Mutating a nanobody against a Psychrosphaera response regulator

Target, a response regulator from Psychrosphaera (possibly a single domain): MKKIKILLVDDEEFNFEMLALSLGERFELCYVSSGQKALQKTIVNKPDILLLDVCMPGIDGYDTCRLLKNTPETSQIPVIMLSGLEAETDKKEGFAAGCDDYVTKPFDMTELIEKIERYTVKKK

Starting nanobody, numbered sequentially like the target: DVQLVESGGGVVQPGGSLRLSCVASGYTGRILIMGWYRQAPGKEREKVAHIYYYGSTNYADSAKGRFTISRDESKNTVYLQMNSLRPEDTAAYYCRAGLSGSGYSYWGQGTLVTVSS

In silico complex, binder last:
């Protein structure tokens, strides 16, 4: 069976390395280090879901999500935001930018896996 | 209750050596990545070195050839051997660890290294 393809958008290499070590047997992981590169990588790579860090230099996760959701080629791809920002106003901003879900750190990998599968595996 | 405790910082002259230690405790599961970061006054925190649970290492360009990261047999302690120290190595040095099953990394309090003539 073909693995679910995930694109991680996160400026910190450590976070990618952790996800690759934790999820790489179960999912196909692709990575970009900035919001500026996210749109083109998404178009070329055609992932089943994006994991998008909120706090990035340059274009942040909210602006990146707005760009993806306002671009016809990528607008249908689910986006889960990952953030250490727990305030309701921060979550509201994520959903206003068009994200499909918002996960605050710290999180359990089982919880993240369940969310990924919810948005990608079952089309009924 | 995860704690990372650094030690071994201090004042040393240029060309000298220091060995930093970081002891992890209070965790469950496996430590997948341990590493050292540093932050000089007025600068952003930067990677110095990572060591992975399978034994491989990764170094920043500024550390290659002078610094060595290693891990003890228990896998809960990581070391940074720093040789040929220069004044630009002056910084607070922080231990970092990533644990299996967690989407979060942990940081130590830091240990200060000062290299001055």
């Amino acid at each position: 069976m073909k693995k679910i393809k995930i694109l991680l958008v996160d400026d910190e290499e450590f976070n990618f390395e952790m996800l690759a070590l934790s999820l790489g047997e179960r999912f196909e992981l692709c990575y970009v280090s900035s919001g500026q590169k996210a749109l083109q990588k998404t178009i070329v790579n055609k992932p089943d879901i994006l994991l998008l860090d909120v706090c990035m230099p340059g274009i942040d996760g909210y602006d990146t999500c707005r760009l993806l959701k306002n671009t016809p080629e990528t607008s249908q791809i689910p986006v889960i935001m990952l953030s250490g920002l727990e305030a309701e106003t921060d979550k509201k901003e994520g959903f206003a930018a068009g994200c499909d879900d918002y996960v605050t750190k710290p999180f359990d990998m089982t919880e993240l896996i369940e969310k990924i599968e919810r948005y990608t595996v079952k089309k009924k | 209750d995860v704690q990372l405790v650094e030690s071994g910082g201090g004042v040393v002259q240029p060309g000298g050596s220091l060995r930093l230690s970081c002891v992890a405790s209070g965790y469950t599961g496996r430590i997948l990545i341990m590493g050292w970061y540093r932050q000089a006054p007025g600068k952003e925190r930067e990677k110095v070195a990572h060591i992975y649970y399978y034994g491989s290492t990764n170094y920043a360009d500024s550390a290659k050839g002078r610094f060595t990261i290693s891990r003890d047999e228990s896998k809960n302690t990581v070391y940074l051997q720093m040789n040929s120290l220069r004044p630009e190595d002056t910084a607070a040095y922080y231990c970092r660890a990533g644990l299996s099953g967690s989407g979060y990394s942990y940081w130590g309090q830091g240990t200060l290294v000062t290299v001055s003539s």

All structures and binding effects here come from prediction, not measurement.

1. Suppose Y52→G/Y54→L were introduced into the binder's CDR2. What would happen to binding? Result: Little predicted change. Position 52 loses its hydrogen bond and packing with target E17, but binder S56 picks up a bond to E17 and L54 settles against target L21. These exchanges may offset each other. The starting design remains the current lead.

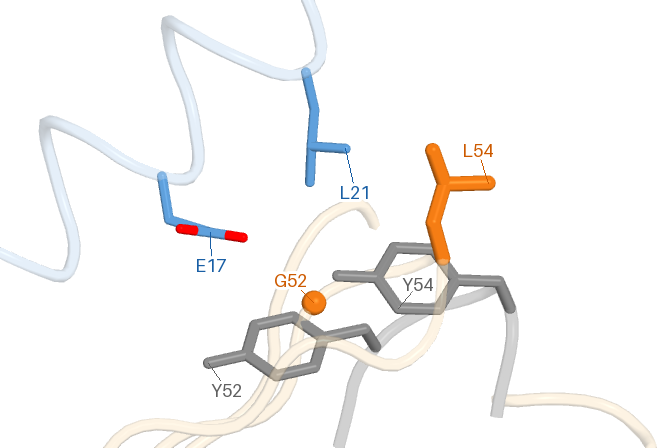
Y52→G/Y54→L near target E17 and L21, with old side chains gray, new ones orange and target residues blue. These views use one predicted model apiece and draw its polar contacts as dashes; only those that persist from model to model count as bonds in the text.

2. How would you describe the impact of I33→Y, in CDR1? Result: Strongly negative, most likely. I33 nestles against target helix residues F14, E17, M18 and L21. The variant has no reliable docking position, perhaps because a tyrosine ring is too bulky here.

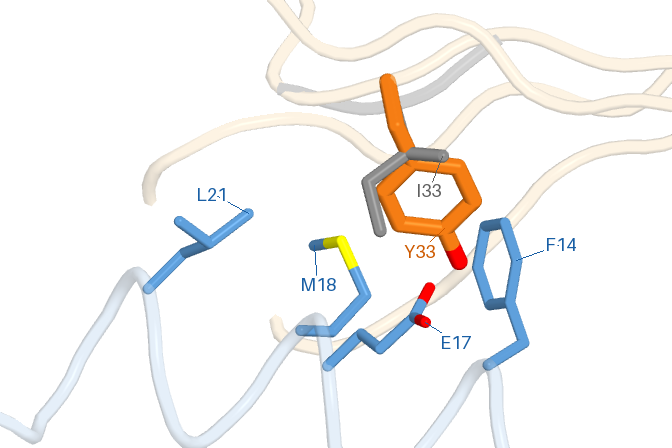
I33→Y overlaid on the lead's pose, with target F14, E17, M18 and L21.

3. Is binding diminished in the CDR3 variant G98→M? Result: Yes, sharply, by prediction. G98 only grazes target F14 and M18, and with methionine no convincing complex emerges. The gap is probably too small for a long side chain.

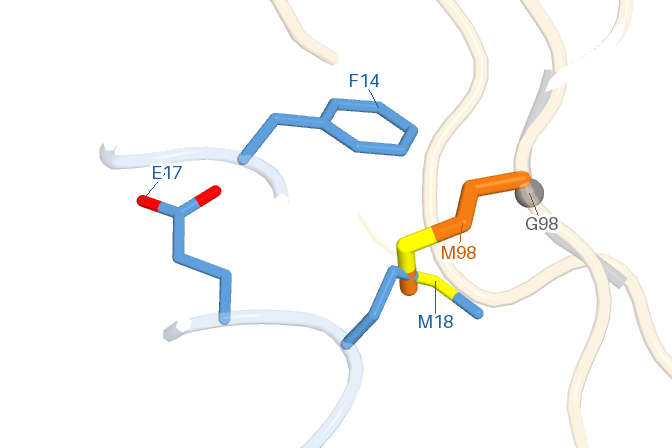
G98→M overlaid on the lead's pose, with target F14, E17 and M18.

4. Hypothetically, would I33→Y/G101→M/S102→N/Y104→W make the binder worse or better? Result: Much worse, as modelled. In the lead's CDR3, G101 forms a backbone hydrogen bond with target M109, S102 makes only glancing contact, and Y104 rests on target P106. The variant cannot be placed reliably. I33→Y alone does the same, so the other mutations cannot be judged.

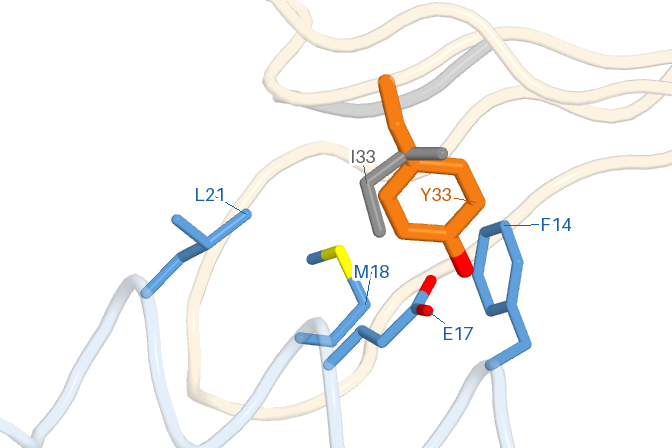
I33→Y overlaid on the lead's pose, beside target F14, E17, M18 and L21.

5. What would happen to binding with Y52→N/A97→W/G103→A/Y104→F? Result: Probably very little. N52 keeps the hydrogen bond to target E17, and W97, like the alanine, merely brushes target F14. A103 retains the backbone bond to target F107 and adds packing on F107 and M109, while F104 contacts both P106 and F107. Lost contacts between CDR1 and target M18 and L21 may cancel these gains.

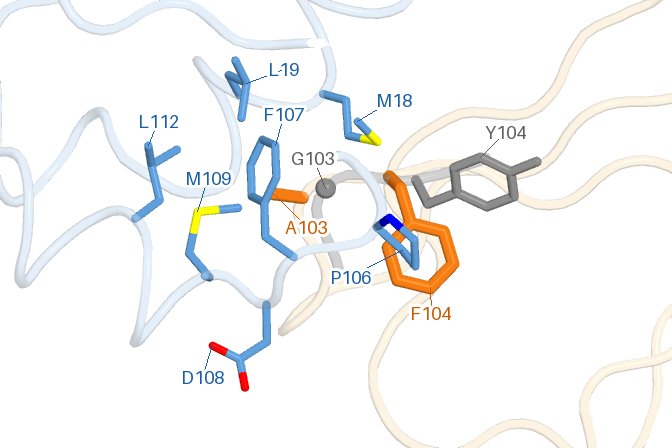
G103→A/Y104→F with target M18, L19, P106, F107, D108, M109 and L112.

6. What is the impact of S102→R/G103→Y, in CDR3? Result: Positive, most likely. Where serine hardly engages, R102 forms a salt bridge with target D108. Y103 keeps the backbone bond to target F107, hydrogen-bonds to D10, and packs against N15, L19, L82, K105, F107 and M109. Its ring appears to fill a largely hydrophobic pocket that glycine leaves empty. Either mutation may contribute, and the pair becomes the current lead.

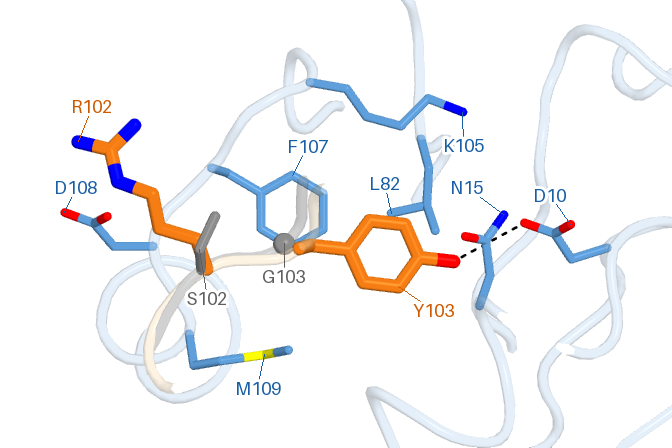
S102→R/G103→Y with target D10, N15, L82, K105, F107, D108 and M109.

7. Is binding diminished in the G98→E variant? Result: Yes, a large loss is predicted, with no dependable binding arrangement. Glutamate would bring both bulk and charge to the narrow space beside the target's nonpolar F14 and M18.

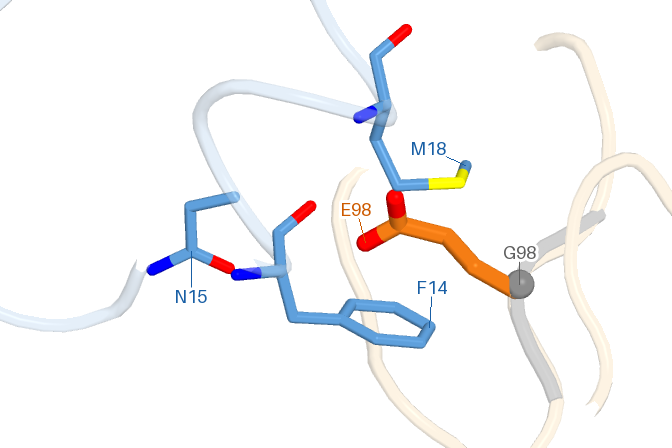
G98→E overlaid on the lead's pose, with target F14, N15 and M18.

8. Would G98→R/G101→Q/Y104→L/S105→T make the binder worse or better? Result: Far worse, by prediction, and its placement is uncertain. These CDR3 mutations alter residues facing target F14, M18, P106 and M109. R98 is the natural suspect, given the other long side chains tried there, but it is not tested alone.

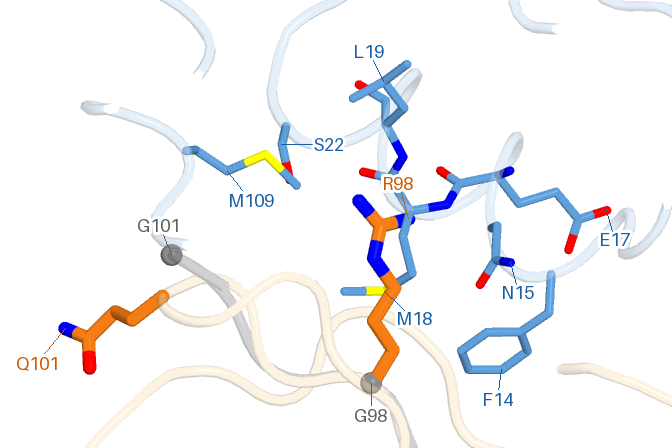
G98→R/G101→Q overlaid on the lead's pose, with target F14, N15, E17, M18, L19, S22 and M109.

9. Suppose G98→A were introduced. What would happen to binding? Result: It would likely improve. Alanine turns glycine's faint contact with target F14 and M18 into real packing. Binder Y103 also gains contact with M18, while binder L32 loses it. A methyl group seems to fit a gap that methionine, glutamate and arginine would overfill. This variant becomes the current lead.

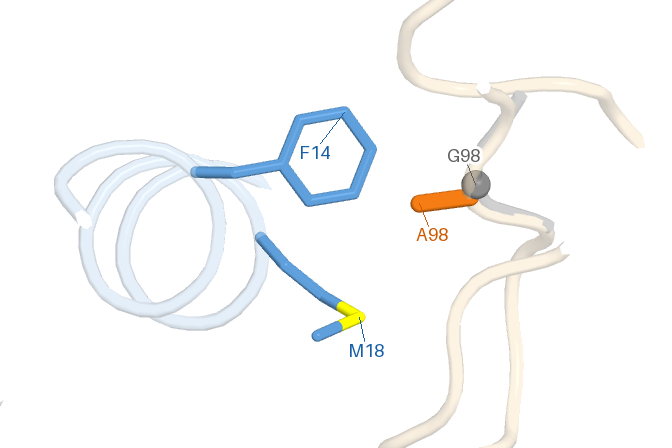
G98→A with target F14 and M18.

10. How would you describe the impact of Y54→K/G101→A? Result: Negative, most likely. In the current lead, Y54 of CDR2 lies against target L21, whereas K54 makes no lasting contact. A101 preserves the backbone bond to target M109. The lost hydrophobic packing is the likelier cause, though the mutations are not separated.

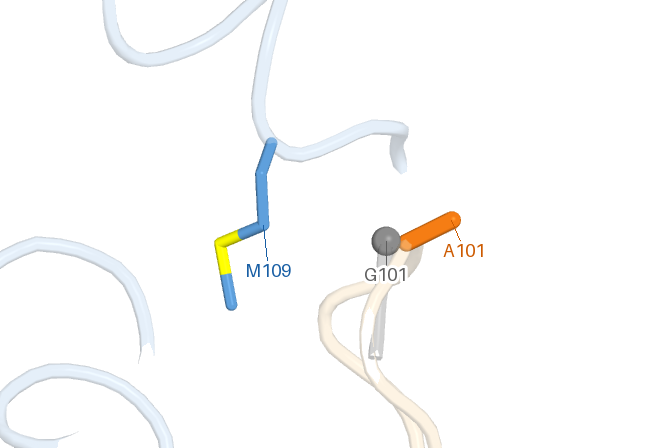
G101→A with target M109.

11. Is binding diminished in the N58→D/R96→H variant? Result: Yes, severely, as computed, leaving no trustworthy complex. R96 in CDR3 forms a salt bridge with target E12 and packs on F14. Histidine, shorter and mostly neutral, is unlikely to replace that bridge. In CDR2, D58 would also put negative charge near target E13 and E17, which N58 skims. Either could be responsible.

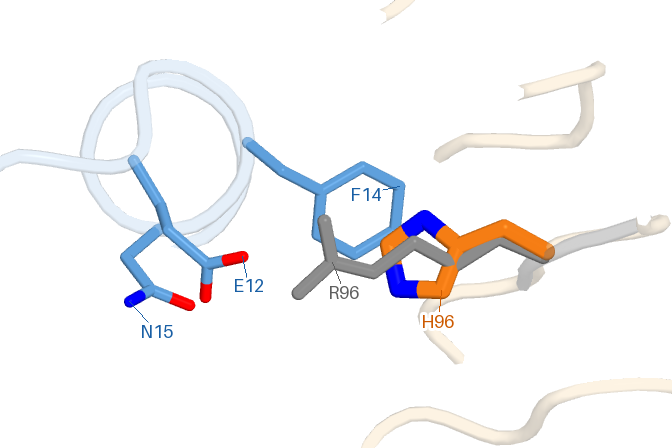
R96→H overlaid on the lead's pose, with target E12, F14 and N15.

12. Hypothetically, would Y52→K make the binder worse or better? Result: Neither, by prediction. Lysine packs along target E17 and L21 without forming a salt bridge. Tyrosine's hydrogen bond to E17 disappears, but binder N58 supplies one, which may compensate. The current lead stands.

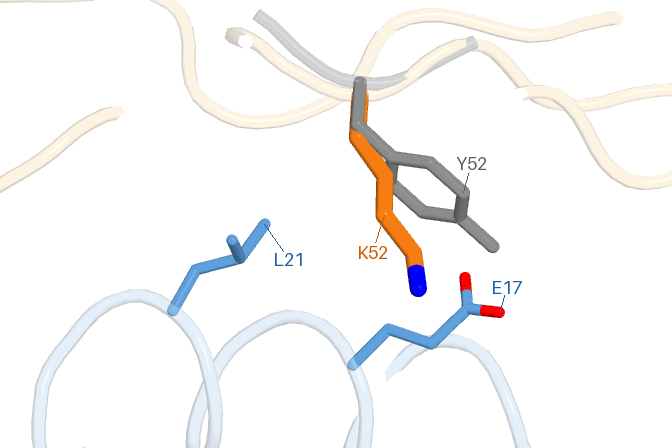
Y52→K with target E17 and L21.

13. What would happen to binding with L32→M/Y103→Q? Result: It would probably weaken greatly, and no reliable pose is found. L32 in CDR1 leans on target L21, while Y103 occupies the pocket around target L19, L82 and F107. Replacing that ring with a smaller, polar side chain is plausibly the main cost, although M32 may contribute.

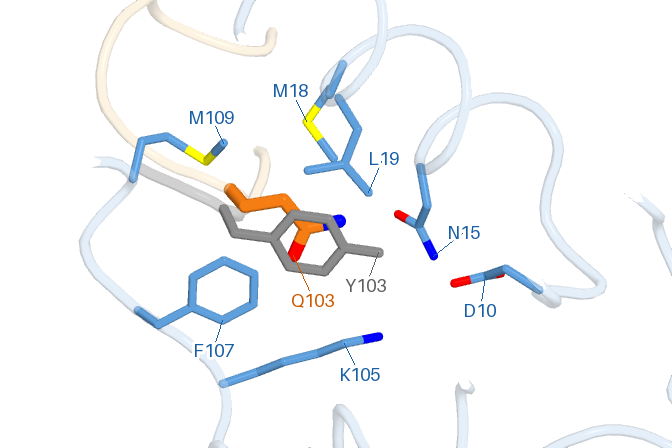
Y103→Q with target D10, N15, M18, L19, K105, F107 and M109.

14. What is the impact of R102→A? Result: Negative, most likely. Arginine packs on target P106 and pairs with D108, while alanine only skims the surface. This single mutation suggests that the long, charged side chain contributes in its own right.

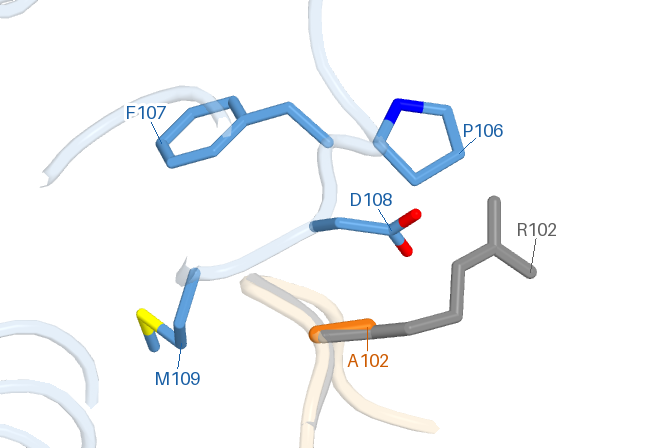
R102→A with target P106, F107, D108 and M109.

15. Is binding diminished in the Y104→W variant? Result: No, it is predicted to stay about level. The larger ring keeps the contact with target P106 and extends to K105, without clear benefit. The current lead is unchanged.

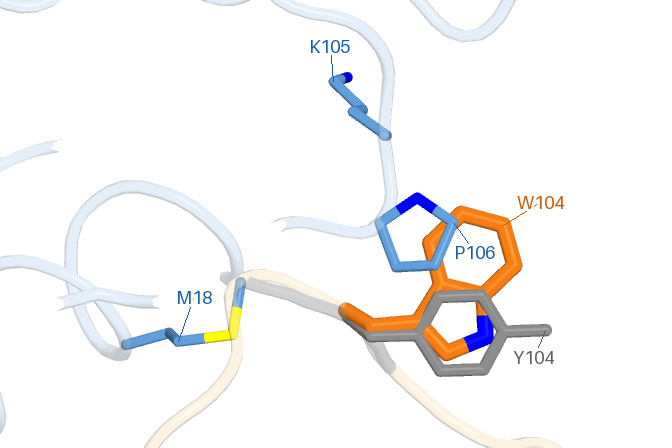
Y104→W with target M18, K105 and P106.

16. Would I33→L/Y52→K/N58→T/Y104→W make the binder worse or better? Result: Better, as modelled. L33 holds on to target F14, E17 and L21 but gives up M18. K52 and W104 pack as they do singly, T58 only brushes target E13 and E17, and binder Y103 loses its hydrogen bond to target D10. The contacts do not explain the gain. Y52→K and Y104→W are each neutral alone, so the other mutations or the combination may matter. All four are kept.

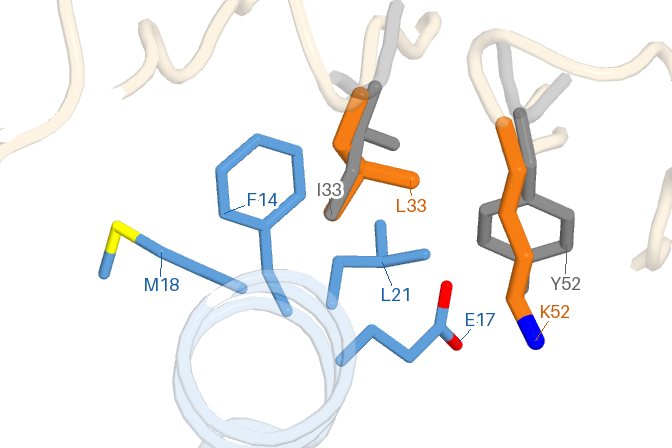
I33→L/Y52→K with target F14, E17, M18 and L21.

That last variant is the best overall. It carries I33→L/Y52→K/N58→T/G98→A/S102→R/G103→Y/Y104→W, has a confidently modelled interface, and is predicted to bind far better than the starting design.

Final nanobody: DVQLVESGGGVVQPGGSLRLSCVASGYTGRILLMGWYRQAPGKEREKVAHIKYYGSTTYADSAKGRFTISRDESKNTVYLQMNSLRPEDTAAYYCRAALSGRYWSYWGQGTLVTVSS

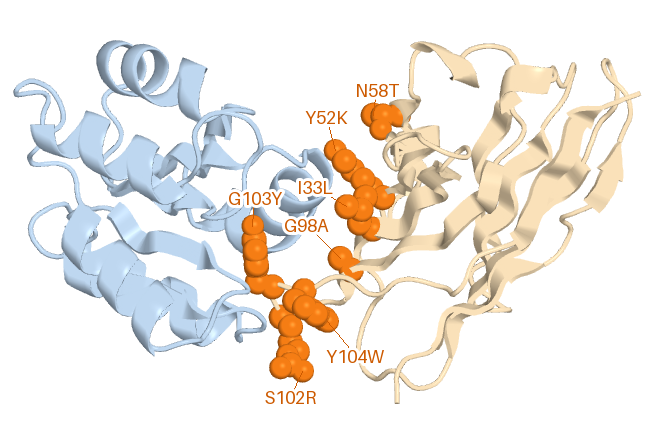
The final complex, target pale blue and binder pale orange, with side chains that differ from the start as orange spheres.

What does this target want from a binder? The predictions favor a CDR3 that hydrogen-bonds through its backbone at 101 and 103 to target M109 and F107, with tyrosine at 103 filling the adjacent pocket and an aromatic ring at 104 on target P106. They favor positive charge opposite the target's acids: binder R102 with D108, R96 with E12, and framework K47 with E13, though K47 is never varied.

Along the target's F14–L21 helix, the predictions favor snug nonpolar packing: alanine at binder position 98, leucine or isoleucine at 33, and a hydrophobic contact from 54 to target L21. Position 52 is tolerant. They disfavor long side chains at 98, tyrosine at 33 and alanine at 102. Less certainly, since these come paired with other mutations, they disfavor glutamine at 103, lysine at 54, histidine at 96 and aspartate at 58.